# Stepwise edits to a minibinder against a DUF1643 domain-containing protein

The target was a DUF1643 domain-containing protein from Comamonadaceae. Structures and binding effects alike were computed, not measured: the interfaces were generated by a model, and the outcomes were predicted by scoring them.

Target sequence: MLYDLYSNDESDQWRYLLGRAGRRTLVTVGLNPSTATQERSDPTVARVDEVARRNGFDGFVMANLYPVRATDYRTLPAKVNRVAFDRNLAAIEEVVAAQAEPVIWAAWGAPVVHHAYFLRARDELQRRLARFEPRWLRFGELTATGHPRHASRLDYDWSFAPYDFED

Starting binder sequence: MDLSSLSDEELLQALVEQSPKIKKALEELKEEASAGRSSQEIQRRLQSPEFGDEVGRTLRELSGGNLSPREERRLVERAYIAASEIIFR

In silico complex, binder last:
């Protein structure tokens, strides 16, 4: 198997977590999963893995604001799948709680505004994870509308900087 | 009024009480969702400039004009989230 951390529903239609354990693990939060499985990567996961290695993390976790697979988030229904939503947030909270000094890469992109449940998940993660005192990071500059960039389009020469949620 | 201290539900309720246009729009969208109108169309109307501008205008009224553009965008976003959750519940 390509990844030793993998969390999903029974049918692999909802993927919560994918990654590789390490002593210093980078938790990345994208938008929603595409095609990667425990045995197969995709371009976004491969880029996250590479950024993690280049920046001193010997492990990584790919998580998302919403766990339902779609290569084009615009095809996802407007009505939230409540079971999927709740299980996804719980899975992310669990992996973050396990980190002694959690570091989280915000990587959902400007498309976060497309569905209300992406925005709700972002807000809930900020609130629920606060007690773990995570370091929230962005990679490269924010988008023109103030969002952290998605990992599907990045330059490996960019740097991490603090990501601040808007007040 | 300190709008940022309100819950999303309280914020939406304040908007509905202040703006008959917002109240009517949300009632119509909720009925259309119940009647089977496509959720994509309803979502597009919630995110329309017409709806967002009316929410922003109403927020400025409720705050006495003391919102920065950043604060207003955040509150408009919170209003959208709350409205969507009620409509698609």
């Amino acid at each position: 198997m390509l990844y030793d951390l993998y969390s999903n529903d029974e049918s692999d239609q909802w993927r919560y977590l994918l990654g590789r354990a390490g002593r210093r693990t980078l938790v990345t939060v994208g938008l929603n999963p595409s095609t990667a499985t425990q045995e197969r990567s995709d371009p976004t996961v491969a880029r996250v893995d590479e950024v993690a290695r280049r920046n001193g993390f010997d492990g990584f976790v790919m998580a998302n604001l919403y766990p339902v697979r779609a290569t084009d988030y615009r095809t996802l229904p407007a009505k939230v799948n409540r079971v999927a939503f709740d299980r996804n947030l719980a899975a992310i909270e669990e992996v973050v709680a396990a980190q002694a000094e959690p570091v989280i890469w915000a990587a959902w992109g400007a498309p976060v505004v497309h569905h209300a449940y992406f925005l709700r998940a972002r807000d809930e993660l900020q609130r629920r994870l606060a007690r773990f005192e995570p370091r929230w990071l962005r990679f490269g500059e924010l988008t023109a509308t103030g969002h952290p960039r998605h990992a599907s389009r990045l330059d490996y020469d960019w740097s991490f900087a603090p990501y601040d949620f808007e007040d | 009024m300190d709008l940022s201290s309100l819950s999303d539900e309280e914020l939406l309720q304040a908007l509905v009480e202040q703006s008959p246009k917002i109240k009517k729009a949300l009632e119509e969208l909720k009925e259309e969702a119940s009647a089977g109108r496509s959720s994509q169309e309803i979502q597009r109307r919630l995110q329309s400039p017409e709806f967002g501008d009316e929410v922003g205008r109403t927020l400025r009224e409720l705050s006495g004009g003391n919102l920065s553009p950043r604060e207003e965008r955040r509150l408009v976003e919170r209003a959208y989230i709350a409205a969507s959750e009620i409509i698609f519940r």

## E77N

The first mutant replaced binder Glu77, on helix 5, with asparagine. The glutamate had packed against target Leu119 and formed a salt bridge with target Arg122. With E77N, the binder was predicted to hold the target much less firmly, and the starting design remained the incumbent. The asparagine could not be placed reliably in the model, so its own contacts are unknown. The likely reason is charge: asparagine is neutral and cannot form a salt bridge with Arg122.

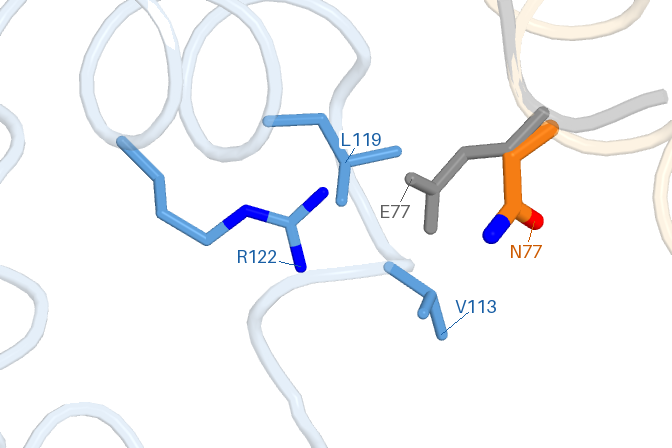
Close-up of E77N, with the old side chain in gray, the new one in orange and target residues Val113, Leu119 and Arg122 in blue. In every panel, a dashed line is a polar contact in that particular model; the text counts only contacts that most of the models share.

## Q47S

Binder Gln47, on helix 3, had hydrogen-bonded to the backbone of target Val113. The next edit shortened it to serine. With Q47S in place, predicted binding fell sharply, and the edit was dropped. Ser47 made no lasting contact with the target. Hydrogen bonds from binder Gln40 to the backbone of target Arg74, and from binder Tyr80 to the backbone of target His114, appeared in the model but did not make up for the change. Serine was probably too short to keep the contact with Val113.

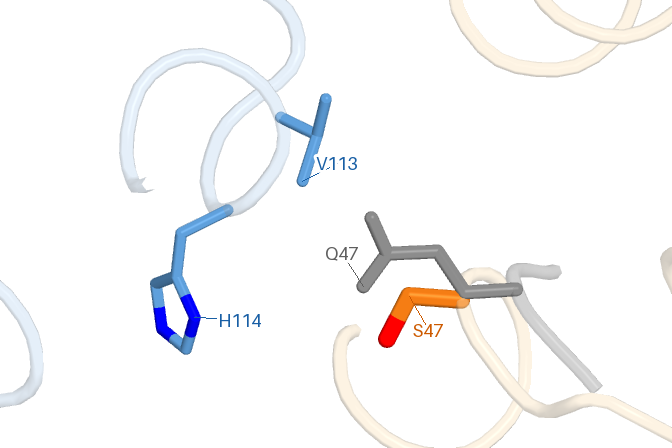
Close-up of Q47S, with target residues Val113 and His114.

## S4R

Binder Ser4 sat in the loop near the N-terminus and had no lasting contact with the target. The edit exchanged this small, neutral residue for a long, positively charged arginine. Judged against the incumbent, S4R conferred improved predicted binding to the target, and the mutant became the new incumbent. Arg4 made no steady contact either. The one gain in the model lay elsewhere, where binder Arg74 now packed against target Asp167. The contacts therefore do not explain the improvement.

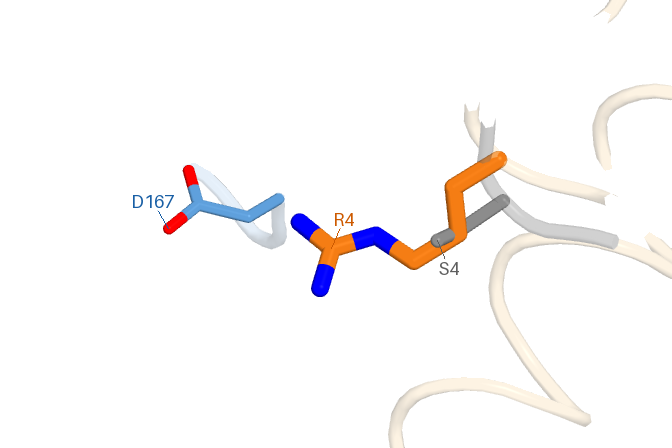
Close-up of S4R, with target residue Asp167.

## E85P

Binder Glu85, on helix 5, had formed a salt bridge with target Arg120. The edit put proline there. Predicted binding by the E85P variant trailed that of the incumbent, which was kept. Pro85 had no steady contact with the target, and the separate salt bridge between binder Asp8 and Arg120 was lost as well. New contacts from binder Gln43, Tyr80 and Phe88 did not offset this. Proline carries no charge to pair with Arg120 and fits poorly within a helix, so either property may have contributed.

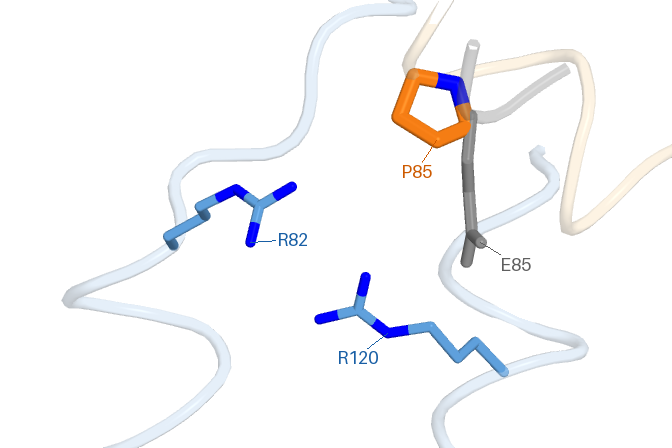
Close-up of E85P, with target residues Arg82 and Arg120.

## Q43I

The next edit changed binder Gln43, on helix 3, to isoleucine. The glutamine had hydrogen-bonded to target His115. According to the prediction, the Q43I variant bound the target better than the incumbent, and it was carried forward alongside S4R. Ile43 touched target His114 and His115 only lightly. Binder Gln40 gained a hydrogen bond to the backbone of target Arg74, while binder Ile81 lost its packing against target Arg120. A nonpolar side chain may simply cost less to bury here than a polar one, although the modest contacts give that idea little direct support.

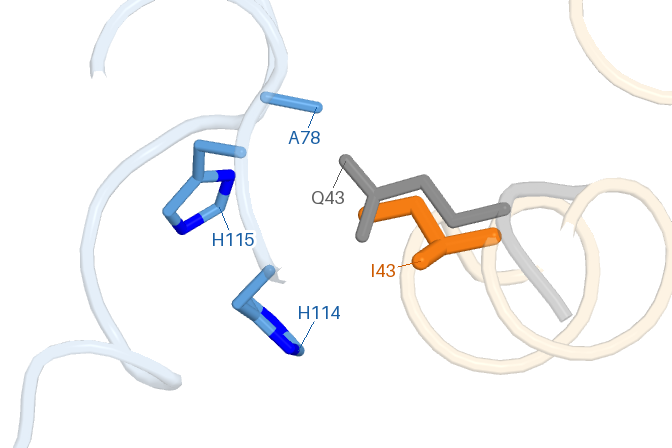
Close-up of Q43I, with target residues Ala78, His114 and His115.

## F88S

Binder Phe88, near the end of helix 5, had packed against target Ala78. This edit reduced it to serine. With F88S, the binder was expected to hold the target much less firmly, and the incumbent stood. Ser88 still lay against target Lys79, and binder Ser39 moved into contact with Ala78. The probable reason is the loss of a large nonpolar surface, which a small polar side chain could not replace.

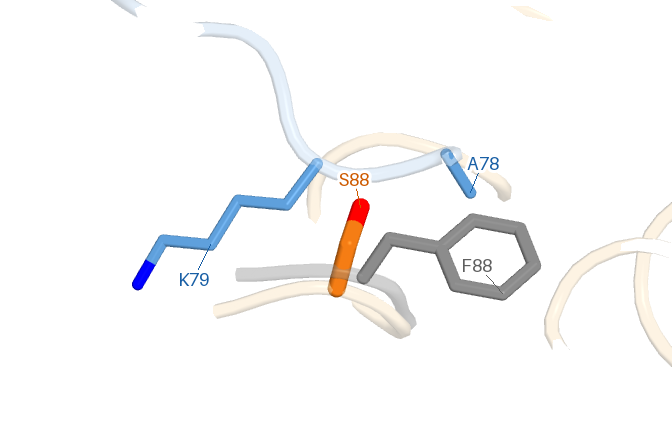
Close-up of F88S, with target residues Ala78 and Lys79.

## R70Y

Binder Arg70, on helix 5, had lightly touched target Phe165, Glu166 and Asp167. The edit substituted tyrosine. With R70Y in place, predicted binding fell, and the arginine was retained. Tyr70 packed against Glu166, and binder Ile81 and Phe88 gained contacts with target Ala116 and Lys79 respectively. The extra packing did not help overall, perhaps because tyrosine lacks the positive charge that suits a patch containing Glu166 and Asp167.

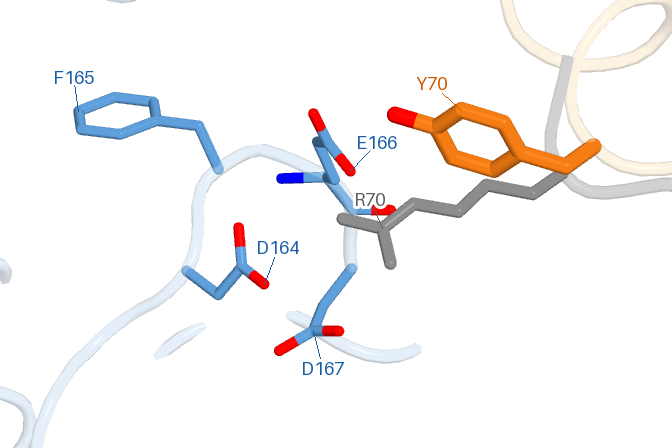
Close-up of R70Y, with target residues Asp164, Phe165, Glu166 and Asp167.

## F88N

The run then returned to binder Phe88, still packed against target Ala78, and changed it to asparagine. Judged against the incumbent, F88N conferred much diminished predicted binding to the target, and it was not kept. Asn88 only grazed Ala78 and Lys79, although binder Ser39 again packed against Ala78. As with serine, the likely cause is a polar side chain standing where a large aromatic one had been.

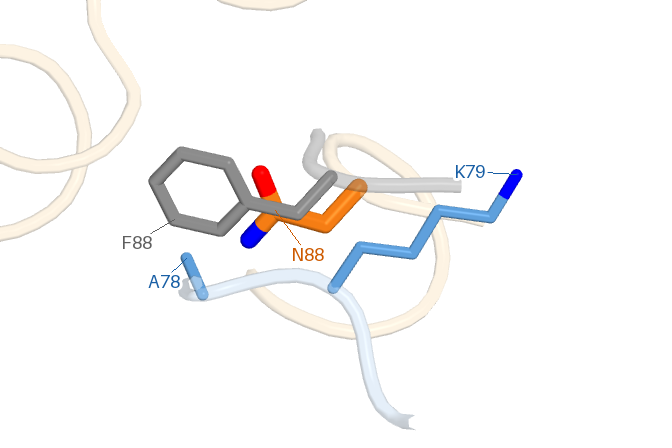
Close-up of F88N, with target residues Ala78 and Lys79.

## S84D

Binder Ser84, on helix 5, had made slight contact with target Ala116. The edit introduced aspartate. Predicted binding by the S84D variant trailed that of the incumbent by a wide margin, so the serine stayed. Asp84 packed against Ala116, and binder Ile43 and Gln47 gained contacts, but the salt bridge between binder Asp8 and target Arg120 disappeared. A likely reason is that a negative charge is poorly accommodated against a small nonpolar alanine.

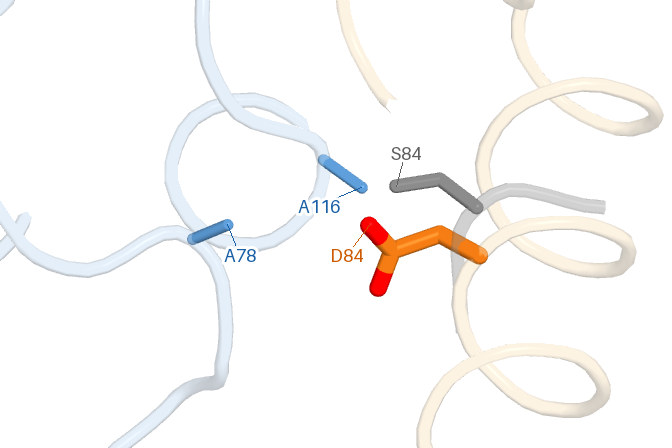
Close-up of S84D, with target residues Ala78 and Ala116.

## S84A

The same serine, with its slight contact to target Ala116, was next changed to alanine. According to the prediction, the S84A variant bound the target about as well as the incumbent, and it was not adopted. Ala84 touched Ala116 just as lightly. Since the two side chains are similarly small and uncharged, the serine hydroxyl probably contributed little.

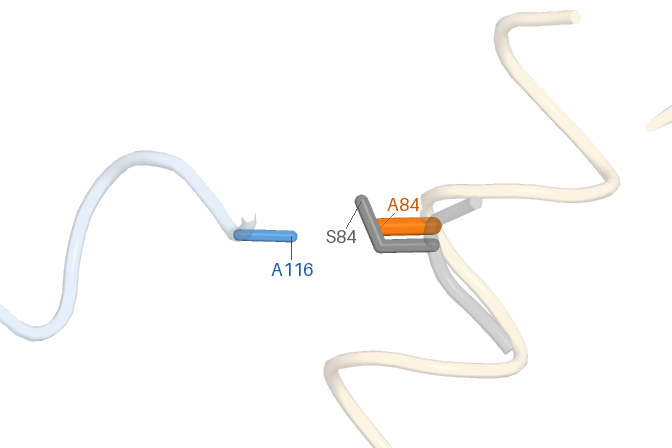
Close-up of S84A, with target residue Ala116.

## I81S

Binder Ile81, on helix 5, had packed against target Leu119. The edit made it serine. With I81S, the binder was predicted to hold the target much less firmly, and the incumbent was retained. Ser81 hydrogen-bonded to target Arg120, and binder Arg70 and Arg74 gained contacts with Asp167 and the backbone of Phe165 respectively. These polar gains evidently did not compensate in the prediction, plausibly because serine offers Leu119 too little nonpolar surface.

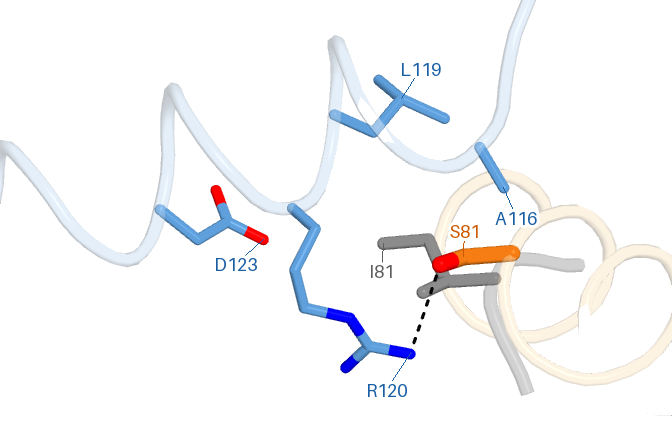
Close-up of I81S, with target residues Ala116, Leu119, Arg120 and Asp123.

## F88W

A third edit at binder Phe88, which still packed against target Ala78, replaced it with tryptophan. With F88W in place, predicted binding stayed about level, and the phenylalanine was kept. Trp88 packed against both Ala78 and Lys79, and binder Ile81 regained contact with target Arg120. Tryptophan is also large and aromatic, which probably explains why it was tolerated where serine and asparagine were not.

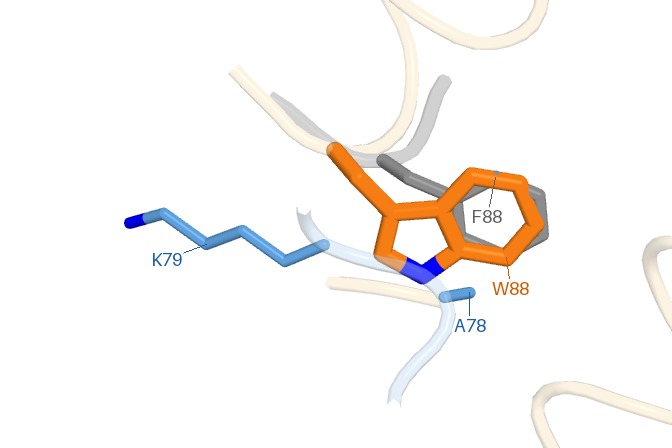
Close-up of F88W, with target residues Ala78 and Lys79.

## I81E

Binder Ile81, packed against target Leu119, was then changed to glutamate. Judged against the incumbent, I81E conferred much diminished predicted binding to the target, and the edit was discarded. The glutamate had no reliable placement in the model, so no new contacts can be assigned to it. The probable problem is a charged side chain facing a nonpolar leucine, in keeping with the result for serine.

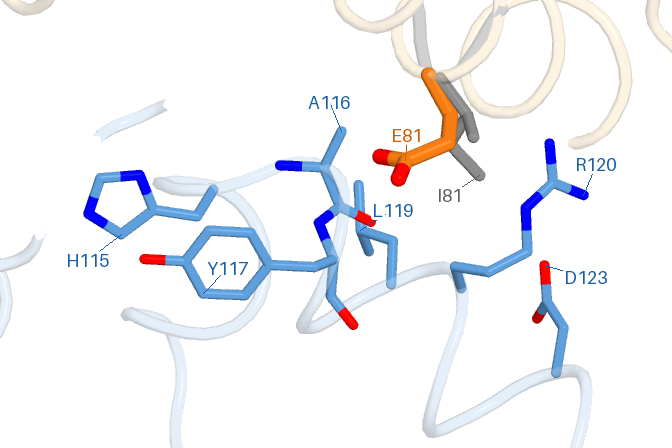
Close-up of I81E, with the variant laid onto the earlier design's pose and target residues His115, Ala116, Tyr117, Leu119, Arg120 and Asp123 drawn.

## S39V

Binder Ser39, on helix 3, had brushed against target Ala78. The edit made it valine. Predicted binding by the S39V variant trailed that of the incumbent, and the serine remained. Val39 packed more closely against Ala78, so the contacts alone do not account for the decline.

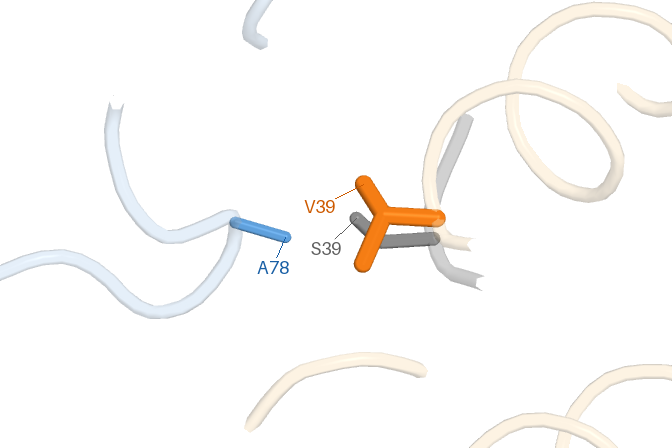
Close-up of S39V, with target residue Ala78.

## R89D

Binder Arg89, the last residue, had lain loosely near target Lys79. The edit reversed its charge by installing aspartate. According to the prediction, the R89D variant bound the target much as the incumbent did, and it was not carried forward. Asp89 sat just as loosely by Lys79. So slight a contact probably gave the charge little influence.

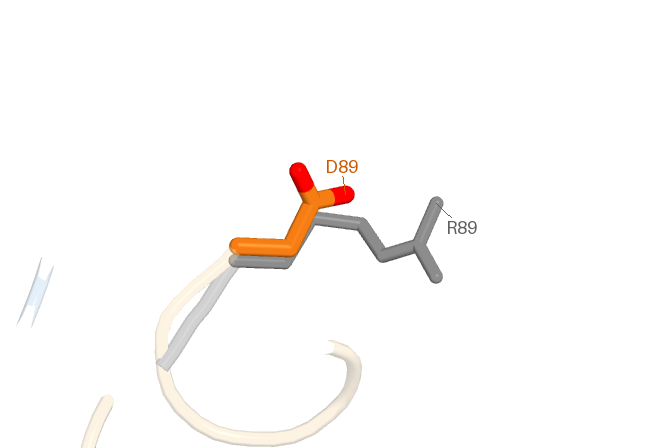
Close-up of R89D, where no target residue is close enough to be drawn.

## Q40E

Binder Gln40, on helix 3, had hydrogen-bonded to the backbone of target Arg74. The edit put glutamate in its place. With Q40E, the binder was predicted to hold the target about as firmly as before, and the glutamine was kept. Glu40 only skimmed Arg74, and the hydrogen bond was gone. That bond therefore seems to have mattered little, or its loss was offset in a way the contacts do not show.

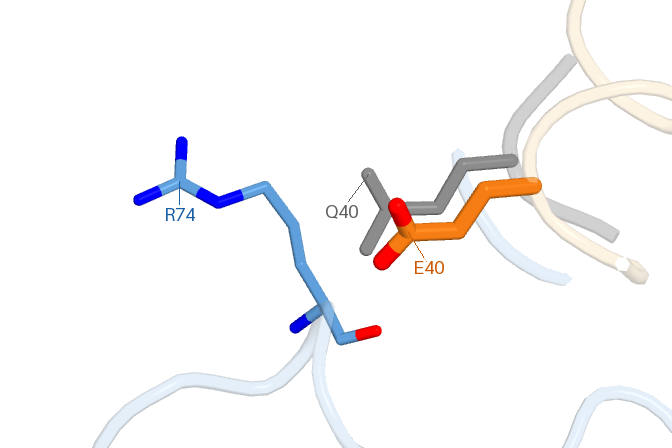
Close-up of Q40E, with target residue Arg74.

## S39D

Binder Ser39, still in light contact with target Ala78, was now changed to aspartate. With S39D in place, predicted binding rose, and the mutant became the incumbent, now carrying S4R, Q43I and S39D. Asp39 packed against Ala78 and hydrogen-bonded to its backbone, while binder Phe88 also packed against target Lys79. The new hydrogen bond is a plausible reason, since valine's nonpolar side chain could not have formed one.

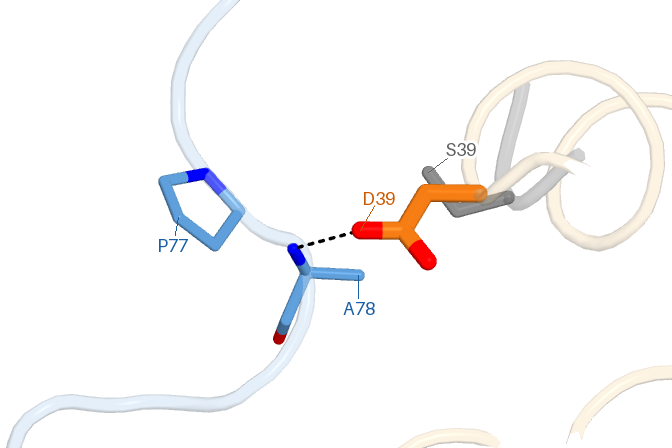
Close-up of S39D, with target residues Pro77 and Ala78.

## E85W

The last mutant revisited binder Glu85 and its salt bridge with target Arg120, substituting tryptophan. Judged against the incumbent, E85W conferred diminished predicted binding to the target, and it was rejected. Trp85 packed against target Val80, Arg82, Phe85, Tyr117 and Arg120, but binder Ile43 and Tyr80 lost contacts with His114. Broad packing apparently did not replace the acid's charge opposite Arg120, an explanation that also fits the proline result.

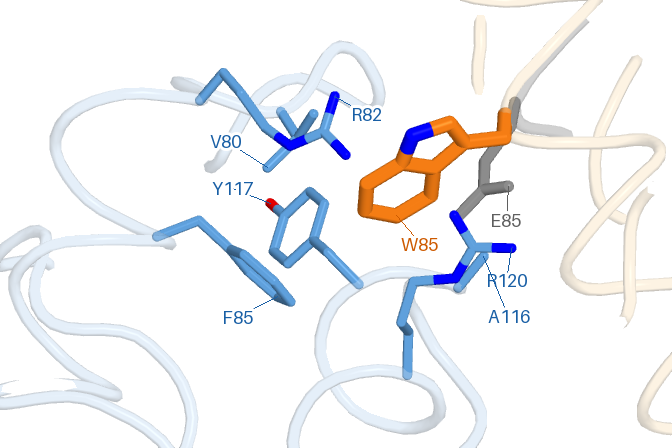
Close-up of E85W, with target residues Val80, Arg82, Phe85, Ala116, Tyr117 and Arg120.

## The final design

The best design overall was therefore the starting binder with S4R, Q43I and S39D. It was predicted to bind far better than the start, and its modelled interface was confident.

Final binder sequence: MDLRSLSDEELLQALVEQSPKIKKALEELKEEASAGRSDQEIIRRLQSPEFGDEVGRTLRELSGGNLSPREERRLVERAYIAASEIIFR

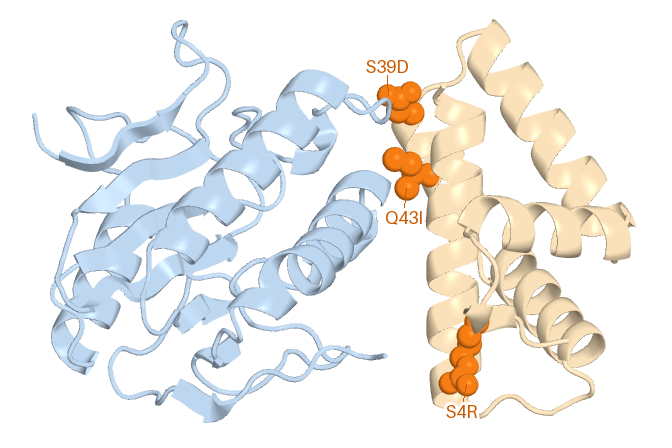
The whole final complex, with the target in pale blue, the binder in pale orange and the side chains that differ from the start shown as orange spheres.

## What this target wants from a binder

The predictions favor a binder whose helix 5 combines nonpolar packing with well-placed charge. Position 81 needs a nonpolar side chain against target Leu119 and Ala116, as serine and glutamate both fared much worse. Position 88 needs a large aromatic one by Ala78 and Lys79: phenylalanine and tryptophan were about equal, whereas small polar residues failed. Position 84 should stay small and uncharged.

Acids are favored at positions 77 and 85, opposite target Arg122 and Arg120, and arginine is preferred to tyrosine at position 70, beside the acidic tail segment. Each of these charge arguments rests on only one or two substitutions.

On helix 3, glutamine at position 47 should be long enough to reach the backbone of Val113, and serine was not. Isoleucine was preferred to glutamine at position 43, and aspartate to serine or valine at position 39, where it can hydrogen-bond to the backbone of Ala78. Positions 40 and 89 tolerated the single change tried at each. Arginine at position 4 helped for reasons the contacts do not reveal. Above all, the predictions advise against trading a matched charge or a buried nonpolar side chain for new contacts elsewhere, which repeatedly failed to compensate.